The target is an endonuclease domain-containing protein from Saprospirales bacteria, possibly just one domain of it. The site spans helices, strands and loops, mixing hydrophobic patches with many acidic side chains.

Here is the target: MSYKTVLELARWMRTNPTPAEQIFWSKVRNKKFYGLKFYRQYIIEHSNILGSKSFFISDFYCHQGKTIIEIDGDIHHYQMEYDQLREERLIEMEYNILRFENDLVLNNWNAVESELKRKLLL

Our starting binder is an antibody Fv: VH: QVHLQQSGAELMKPGASVKISCKATGYSLKDAEIEWVKQRPGHGLEWLGEIIPKFGIIHYNEKFKGKATFTTDTSSNTAYMQLSSLTSEDSAVYYCSRRPLKGHPTYWGQGTSVTVSS VL: DIVMTQATPSIPVTPGESVSISCRSNKSLLSIFGVNYLYWFLQRPGQSPRLLIFRASKRASGVPDRFSGSGSGTAFTLRISRVEAADVGIYFCLQKYQMPKTFGAGTKLELK

Co-folded model of the target and the binder:
């Protein structure tokens, strides 16, 4: 998938959030979560084989703790090819992974906040 | 209400091509992934591939690359699958299914029977 | 390709019984995100497939709670409690972890 297509997909995803993504973003945008900077639909180049680049788009990302945050975990749709290689690359790049269920984000933000604090180690 | 209406049954000769339509109502195909699935009696289900019209993304199951071709017409909100160089192995019921780019509801068309005569 | 195996092609049941349907993969479907990309479908006679369970354990909208999914990695189970006549048909598992997406051969649930 070309970088141009990845950018278009990421832009679309930012403008078409799920309800859980909207809530998560409302709580963390503008450094509202303990002064930490969060990004939506963050693009990670995980491989470059002979000039052919491959990308992963996370739901959210925080540079503190190099942490990828996934809501609902349904990321396979546009990145199914090379799933095993992609996972190996993200692990080699030392990204930390958090995943939250939609229902937890929608209905129990305190639990989400506690896990974010624990993982980001404030 | 999302609905997928597929074109009717096709009786085809070997070597011909056939084009199956899948018309969506209640939802724009621009905001969906459309998948195609083959079902032969007694042989289960095979995923043929997917198309995401908004981004021009097409993925074929390698087994069916060159056999199946996916297109869409966003003005008529219709997805198409063309099968080329038909053989008896292509005799099957073909389904389109639709999934939103985010979320989980999946809708299936009613199926299109393709019969390739000997 | 990931091979999905449903070892039991047919299960006879009496209405009111509980039944379990198994599905195995030759490769783990558990992602680094802690998600199992395993899905269950029911195809009733003469109908198109219908999604029952997504991501191994989540019921699709409108699916009764007597359907439940469990398992992780390479082994998965669909449990149907209090089987009804409307539950007859063929149950398929599907993996979406790796392309091409692949289905199990199906398990037919039929009344005794």
């Amino acid at each position: 998938m070309s970088y141009k297509t990845v950018l278009e997909l990421a832009r679309w995803m930012r403008t078409n959030p799920t309800p859980a993504e909207q809530i998560f973003w409302s709580k963390v945008r503008n450094k509202k979560f303990y002064g930490l900077k969060f990004y939506r639909q963050y693009i990670i180049e995980h491989s470059n084989i002979l000039g052919s680049k491959s990308f992963f788009i996370s739901d959210f990302y925080c540079h503190q703790g190099k942490t990828i945050i996934e809501i609902d975990g349904d990321i396979h749709h546009y990145q199914m090819e090379y799933d095993q290689l992609r996972e190996e690359r993200l692990i080699e790049m030392e990204y930390n992974i958090l995943r939250f269920e939609n229902d937890l984000v929608l209905n129990n933000w305190n639990a989400v906040e506690s896990e974010l604090k624990r993982k980001l180690l404030l | 209400q999302v609905h997928l209406q597929q074109s009717g049954a096709e009786l085809m000769k070997p070597g011909a091509s056939v084009k199956i339509s899948c018309k969506a109502t209640g939802y724009s195909l621009k905001d969906a992934e459309i998948e195609w699935v083959k079902q032969r009696p007694g042989h289960g289900l095979e995923w043929l591939g997917e198309i995401i019209p908004k981004f021009g993304i097409i993925h074929y199951n390698e087994k069916f690359k060159g056999k199946a071709t996916f297109t869409t017409d966003t003005s008529s909100n219709t997805a198409y699958m063309q099968l080329s160089s038909l053989t008896s192995e292509d005799s099957a019921v073909y389904y389109c299914s639709r999934r939103p780019l985010k979320g989980h509801p999946t809708y299936w068309g009613q199926g299109t029977s393709v019969t390739v005569s000997s | 390709d990931i091979v999905m195996t449903q070892a039991t092609p047919s299960i006879p049941v009496t209405p009111g019984e509980s039944v379990s349907i198994s599905c195995r993969s030759n490769k783990s479907l558990l992602s680094i995100f802690g998600v199992n990309y395993l899905y269950w479908f029911l195809q009733r006679p003469g109908q198109s497939p219908r999604l029952l369970i997504f991501r191994a354990s989540k019921r699709a909208s409108g699916v009764p709670d007597r359907f439940s999914g469990s398992g992780s990695g390479t082994a998965f189970t669909l449990r149907i409690s209090r089987v009804e006549a409307a539950d007859v048909g063929i149950y398929f598992c599907l993996q979406k972890y790796q392309m091409p997406k692949t289905f199990g051969a199906g398990t037919k649930l039929e009344l005794k």

Numbering runs sequentially along each chain, without an antibody scheme. Every structure and every effect on binding here is computed, not measured. Each design is compared with its parent, the best so far.

We begin with heavy-chain R99I and K102G, plus light-chain Y39D. In CDR-H3, R99 hydrogen-bonds to target H77, while K102 lies against target W12 and T18 and pairs with E21. Light-chain Y39 has no steady contact. On this prediction, the mutations would weaken binding. The model cannot place the antibody reliably, perhaps because two positive contact residues vanish from an acidic site.

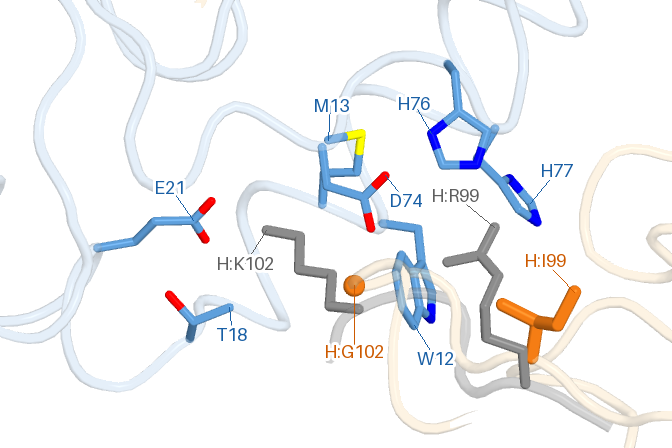
Heavy-chain K102G and R99I on the parent's pose, with old side chains gray, new ones orange, and target residues including W12, E21 and H77 blue. Only one of the repeated predictions is pictured each time, with dashes for its possible hydrogen bonds; only those that persist from model to model count as bonds in the text.

Now take light-chain Y39V alone, at that same noncontacting CDR-L1 position. Introducing it leaves predicted affinity about the same. Valine makes no steady contact either, though neighboring contacts shift. The ring seems dispensable, and we keep the parent.

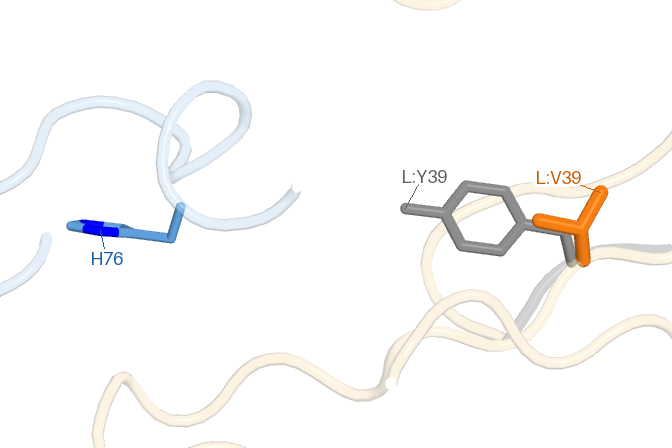
Light-chain Y39V with target H76.

Next come heavy-chain F55A, L101V and G103Y. F55, in CDR-H2, covers target E8, L9 and W12. L101 also meets W12, and G103 grazes target D74. Grafting these onto the parent greatly loosens its modelled grip. No dependable pose emerges. Smaller side chains may uncover the tryptophan, or tyrosine may crowd the loop.

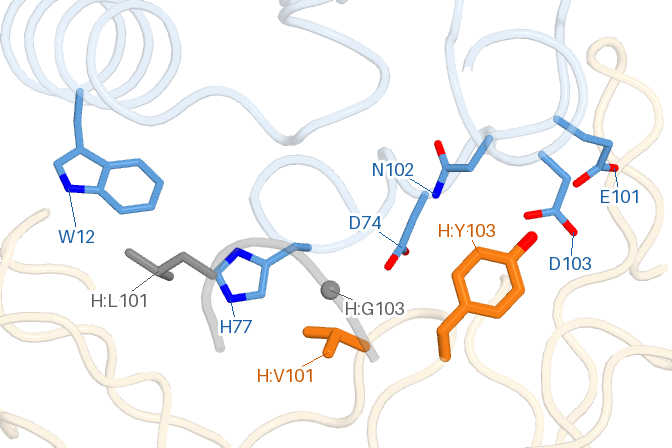
Heavy-chain L101V and G103Y on the parent's pose, with target W12, D74 and H77.

Heavy-chain I57Y replaces a residue resting on target M1 and T5, and light-chain S31A replaces one brushing target E87. With this pair, the predicted interaction is badly undermined. The pose is uncertain, so we cannot tell whether added bulk or a lost hydroxyl matters.

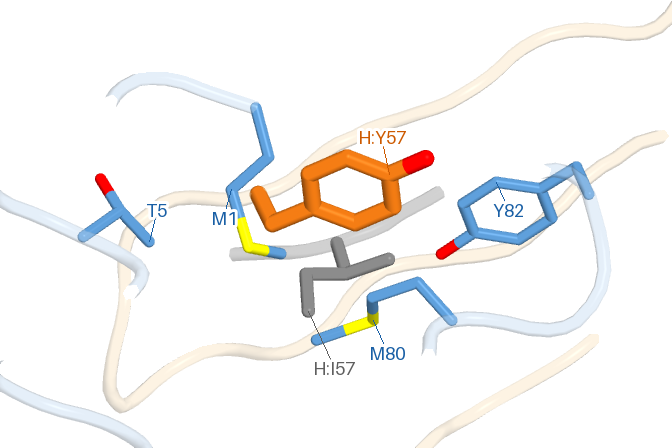
Heavy-chain I57Y with target M1, T5, M80 and Y82.

Heavy-chain H104E changes a CDR-H3 histidine that hydrogen-bonds to target D72 and lies against D74. Carrying it, the binder is predicted to interact more strongly than its parent. Yet the hydrogen bond is gone, and glutamate sits near the like-charged D74. The contacts do not explain the gain, but this becomes our parent.

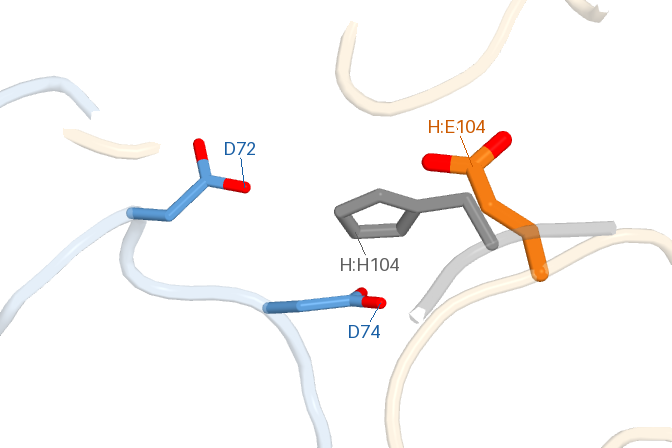
Heavy-chain H104E with target D72 and D74.

We then combine heavy-chain K102R with light-chain M99F. The lysine reaches target W12, E21 and the backbone of M13 and N16, while the CDR-L3 methionine leans on target M80 and E81. Against the parent, this design's computed binding is judged better. Arginine keeps W12, the N16 bond and the E21 salt bridge, and phenylalanine only skims target M80 and Y82. Arginine's flat, charged tip may suit a spot both aromatic and acidic, though neither mutation is isolated. Both carry forward.

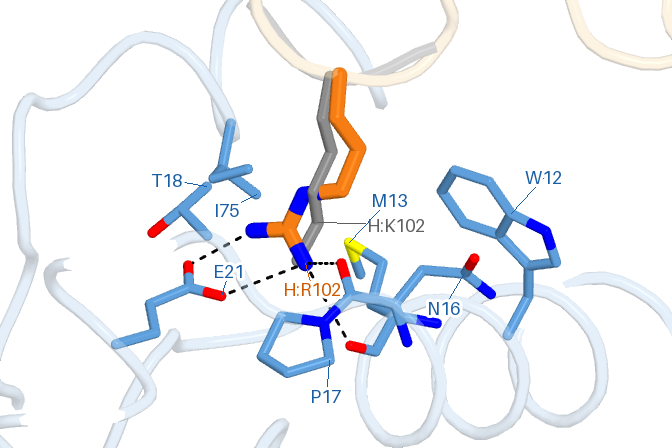
Heavy-chain K102R with target W12, N16 and E21.

Consider heavy-chain R99A with light-chain F33M. The arginine holds target H77, and the CDR-L1 phenylalanine sits on target F56, E70 and I97. On this prediction, binding would be much weaker. Alanine loses its hold, whereas methionine keeps all three partners. That casts suspicion on losing arginine, although methionine may be a poor substitute for a ring.

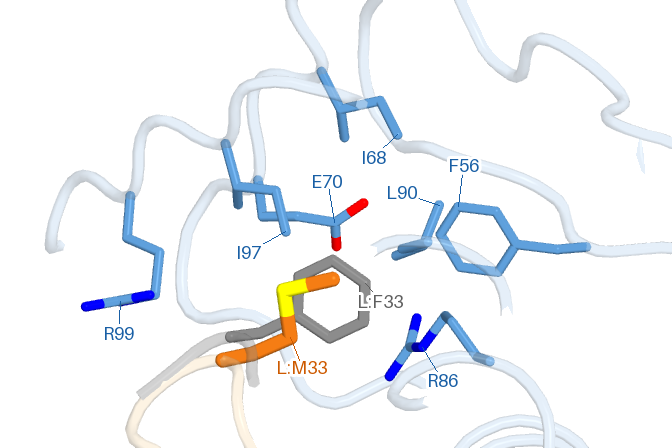
Light-chain F33M with target F56, E70 and I97.

Light-chain F33Q revisits that position, together with light-chain Y97R, where tyrosine hydrogen-bonds to target Y82 and E87. Introducing them sharply lowers predicted affinity. Arginine forms a salt bridge with E87, but glutamine gives up the packing, and neighboring light-chain I32 slips off target L90. A polar side chain probably suits this largely hydrophobic patch poorly.

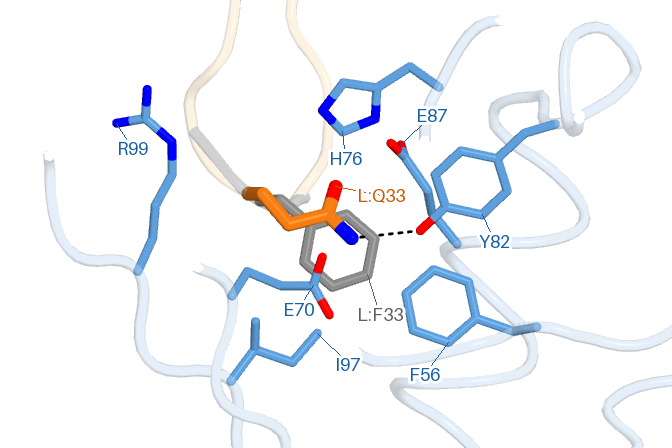
Light-chain F33Q with target F56, E70 and I97.

Now we try heavy-chain L101H and R102K. Leucine nestles against target W12 and Y78, and arginine spans target W12, N16 and E21. These mutations greatly loosen the modelled grip. No reliable pose remains. Since earlier parents accommodated lysine, the polar histidine between aromatic rings is the likelier cause.

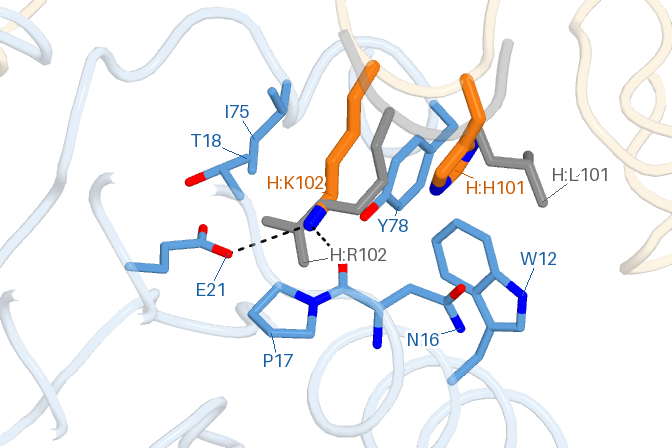
Heavy-chain R102K and L101H with target W12, E21 and Y78.

Heavy-chain R99L alters the partner of target H77, while light-chain G34F and V35T alter residues that respectively graze and rest on the target's own R99. With these three, the predicted interaction is undermined. The new phenylalanine packs against target R99 and threonine hydrogen-bonds to it, but leucine lets go of H77. The added contacts may not repay that loss.

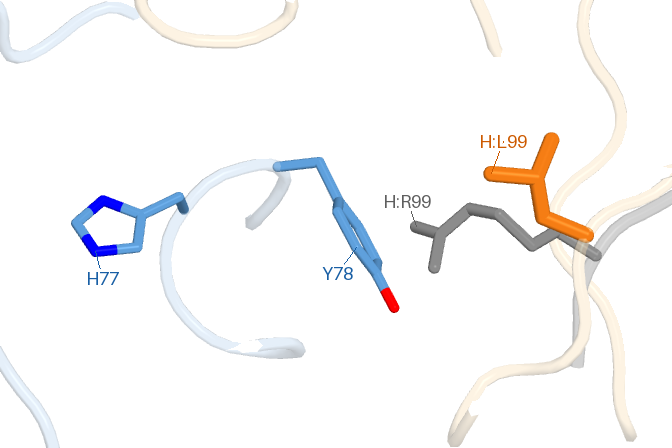
Heavy-chain R99L with target H77 and Y78.

Light-chain F99Y adds a hydroxyl to the ring skimming target M80 and Y82. Carrying it, the binder roughly matches its parent in predicted strength. Tyrosine settles against Y82 without a new hydrogen bond, so either ring seems acceptable. Phenylalanine stays.

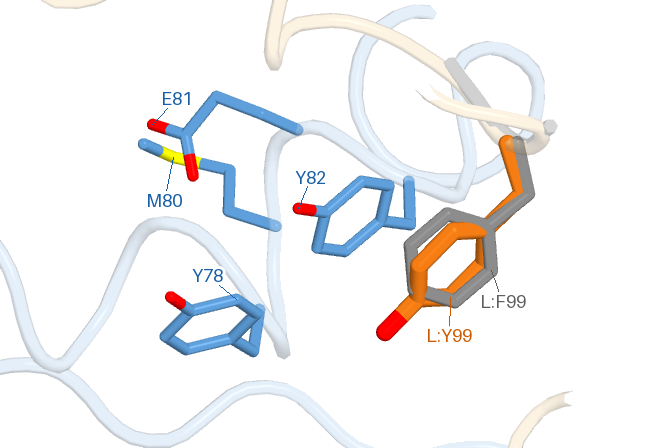
Light-chain F99Y with target M80 and Y82.

The same light-chain F99Y now joins heavy-chain R99Y, at the H77 contact, and light-chain K101Q, where lysine currently has no steady partner. This design's computed binding is judged far worse, and its pose is unresolved. F99Y alone was neutral, which points toward the other two. Every design lacking heavy-chain R99 has fallen behind, though always with other mutations present.

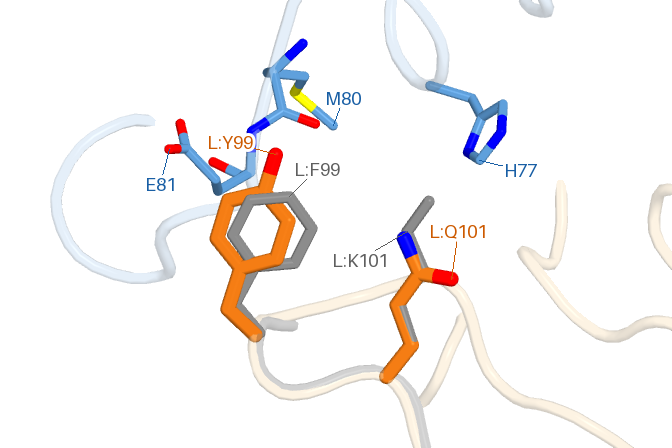
Light-chain F99Y and K101Q on the parent's pose, with target H77, M80 and E81.

Next are heavy-chain A32S and R102I, with light-chain V35E. Alanine has no steady contact, arginine pairs with target E21, and valine rests on target R99. On this prediction, binding would be far weaker. The model finds no trustworthy placement. Isoleucine cannot form the salt bridge, a plausible cost that we cannot separate from the others.

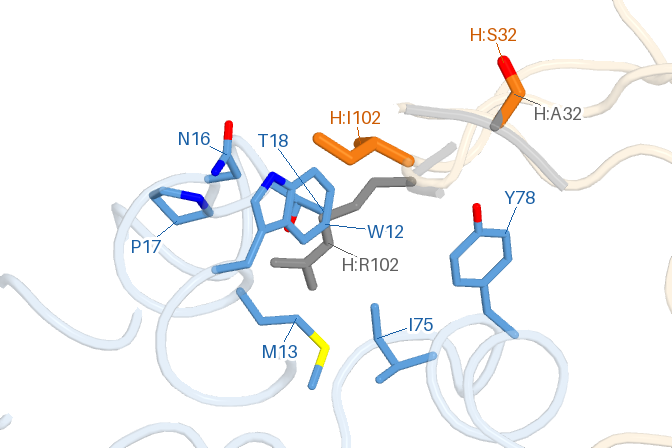
Heavy-chain R102I and A32S on the parent's pose, with target W12, N16 and T18.

Take heavy-chain K54R, P100L and P105E. Lysine lies against target W12, P100 brushes target Y78, and P105 has no steady partner. Introducing all three roughly preserves predicted affinity. Arginine still covers W12, presumably much as lysine's long chain does, and the other two make no lasting contact. The parent stands.

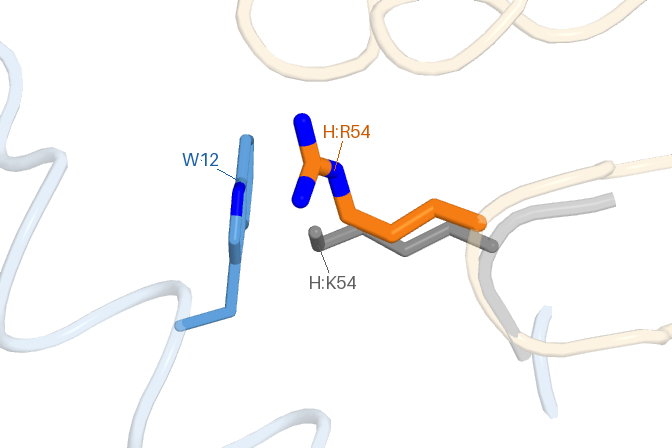
Heavy-chain K54R with target W12.

Heavy-chain E33Q, in CDR-H1, comes with light-chain Y97R and K101L. In this parent, neither the glutamate nor the lysine holds the target steadily, while tyrosine bonds to target Y82 and E87. Grafting them on improves the modelled grip. Glutamine hydrogen-bonds to target H77, leucine packs against M80, and arginine bonds to Q84 and pairs with E87. Each seems chemically well matched, though the credit is shared. Y97R's presence here also suggests that F33Q drove the earlier loss. All three carry forward.

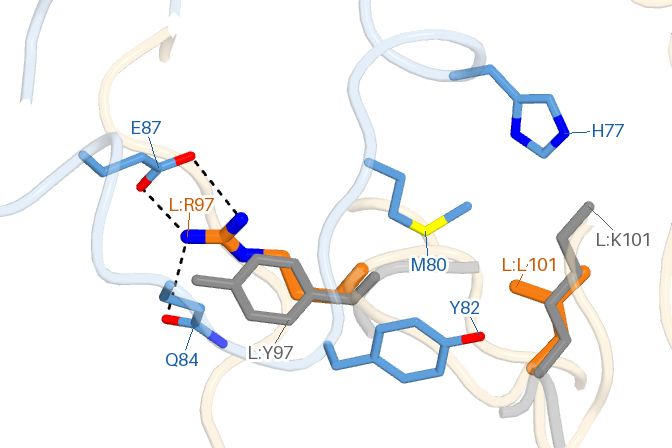
Light-chain Y97R and K101L with target M80, Q84 and E87.

Light-chain R55Y changes a CDR-L2 arginine that forms salt bridges with target D72 and D74, close to the like-charged target R99. Due to this mutation, the predicted interaction is weakened. Tyrosine packs against target G73 and D74 and bonds to the D74 backbone, but apparently cannot replace the charge pairing.

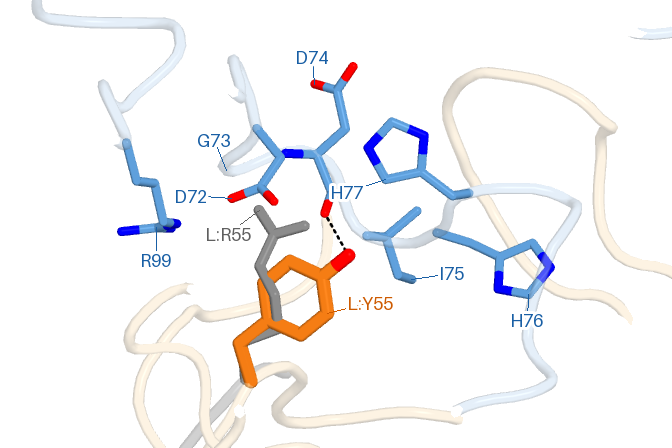
Light-chain R55Y with target D72, G73 and D74.

Now consider heavy-chain G103I with light-chain I32T and Y37D. Glycine's backbone bonds to target D74, isoleucine fits against target E87, L90, I91 and I97, and tyrosine bonds to the target G73 backbone. Carrying these mutations, the binder is predicted to interact far more weakly. The bonds to D74 and G73 disappear, and threonine retains only E87. Lost hydrophobic packing and lost hydrogen bonds may both contribute.

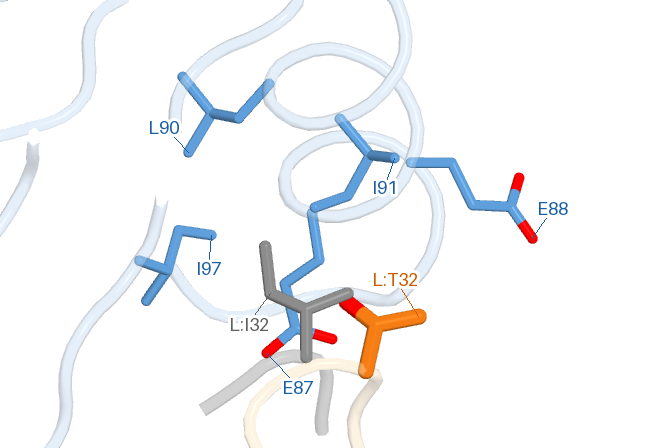
Light-chain I32T with target E87, L90, I91 and I97.

The best design overall carries heavy-chain E33Q, K102R and H104E, with light-chain Y97R, M99F and K101L. Its modelled interface is confident, and its predicted binding is far better than the start's.

Here is its sequence: VH: QVHLQQSGAELMKPGASVKISCKATGYSLKDAQIEWVKQRPGHGLEWLGEIIPKFGIIHYNEKFKGKATFTTDTSSNTAYMQLSSLTSEDSAVYYCSRRPLRGEPTYWGQGTSVTVSS VL: DIVMTQATPSIPVTPGESVSISCRSNKSLLSIFGVNYLYWFLQRPGQSPRLLIFRASKRASGVPDRFSGSGSGTAFTLRISRVEAADVGIYFCLQKRQFPLTFGAGTKLELK

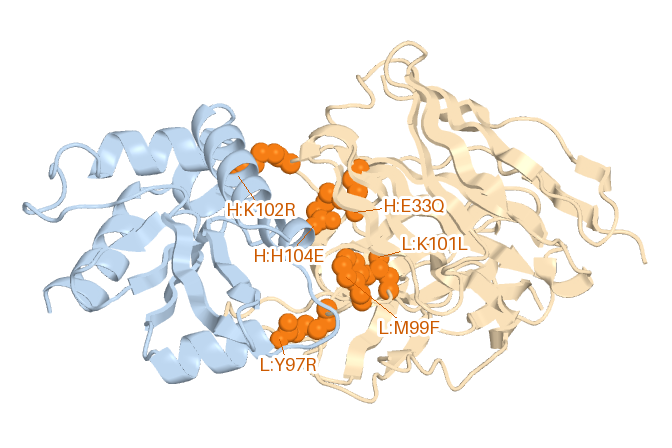
The final complex, with the target pale blue, the binder pale orange, and side chains differing from the start as orange spheres.

So what does this target want? The predictions favor positive side chains facing its acids: light-chain R55 at D72 and D74, heavy-chain R99 at D74 and H77, heavy-chain R102 at E21, and light-chain R97 at E87. They favor hydrophobic cover from heavy-chain F55 and L101 on target W12, light-chain I32 and F33 on the patch around target L90, I97 and F56, and light-chain F99 and L101 around target M80. Heavy-chain Q33 offers target H77 a hydrogen bond, and heavy-chain E104 is favored for reasons the contacts leave open.

The predictions argue against stripping those positive charges, shrinking the hydrophobic contacts or making them polar, and replacing heavy-chain G103 with something bulky. Most of these lessons come from grouped mutations, so the single-mutation evidence at light-chain R55 and heavy-chain E104 is the firmest.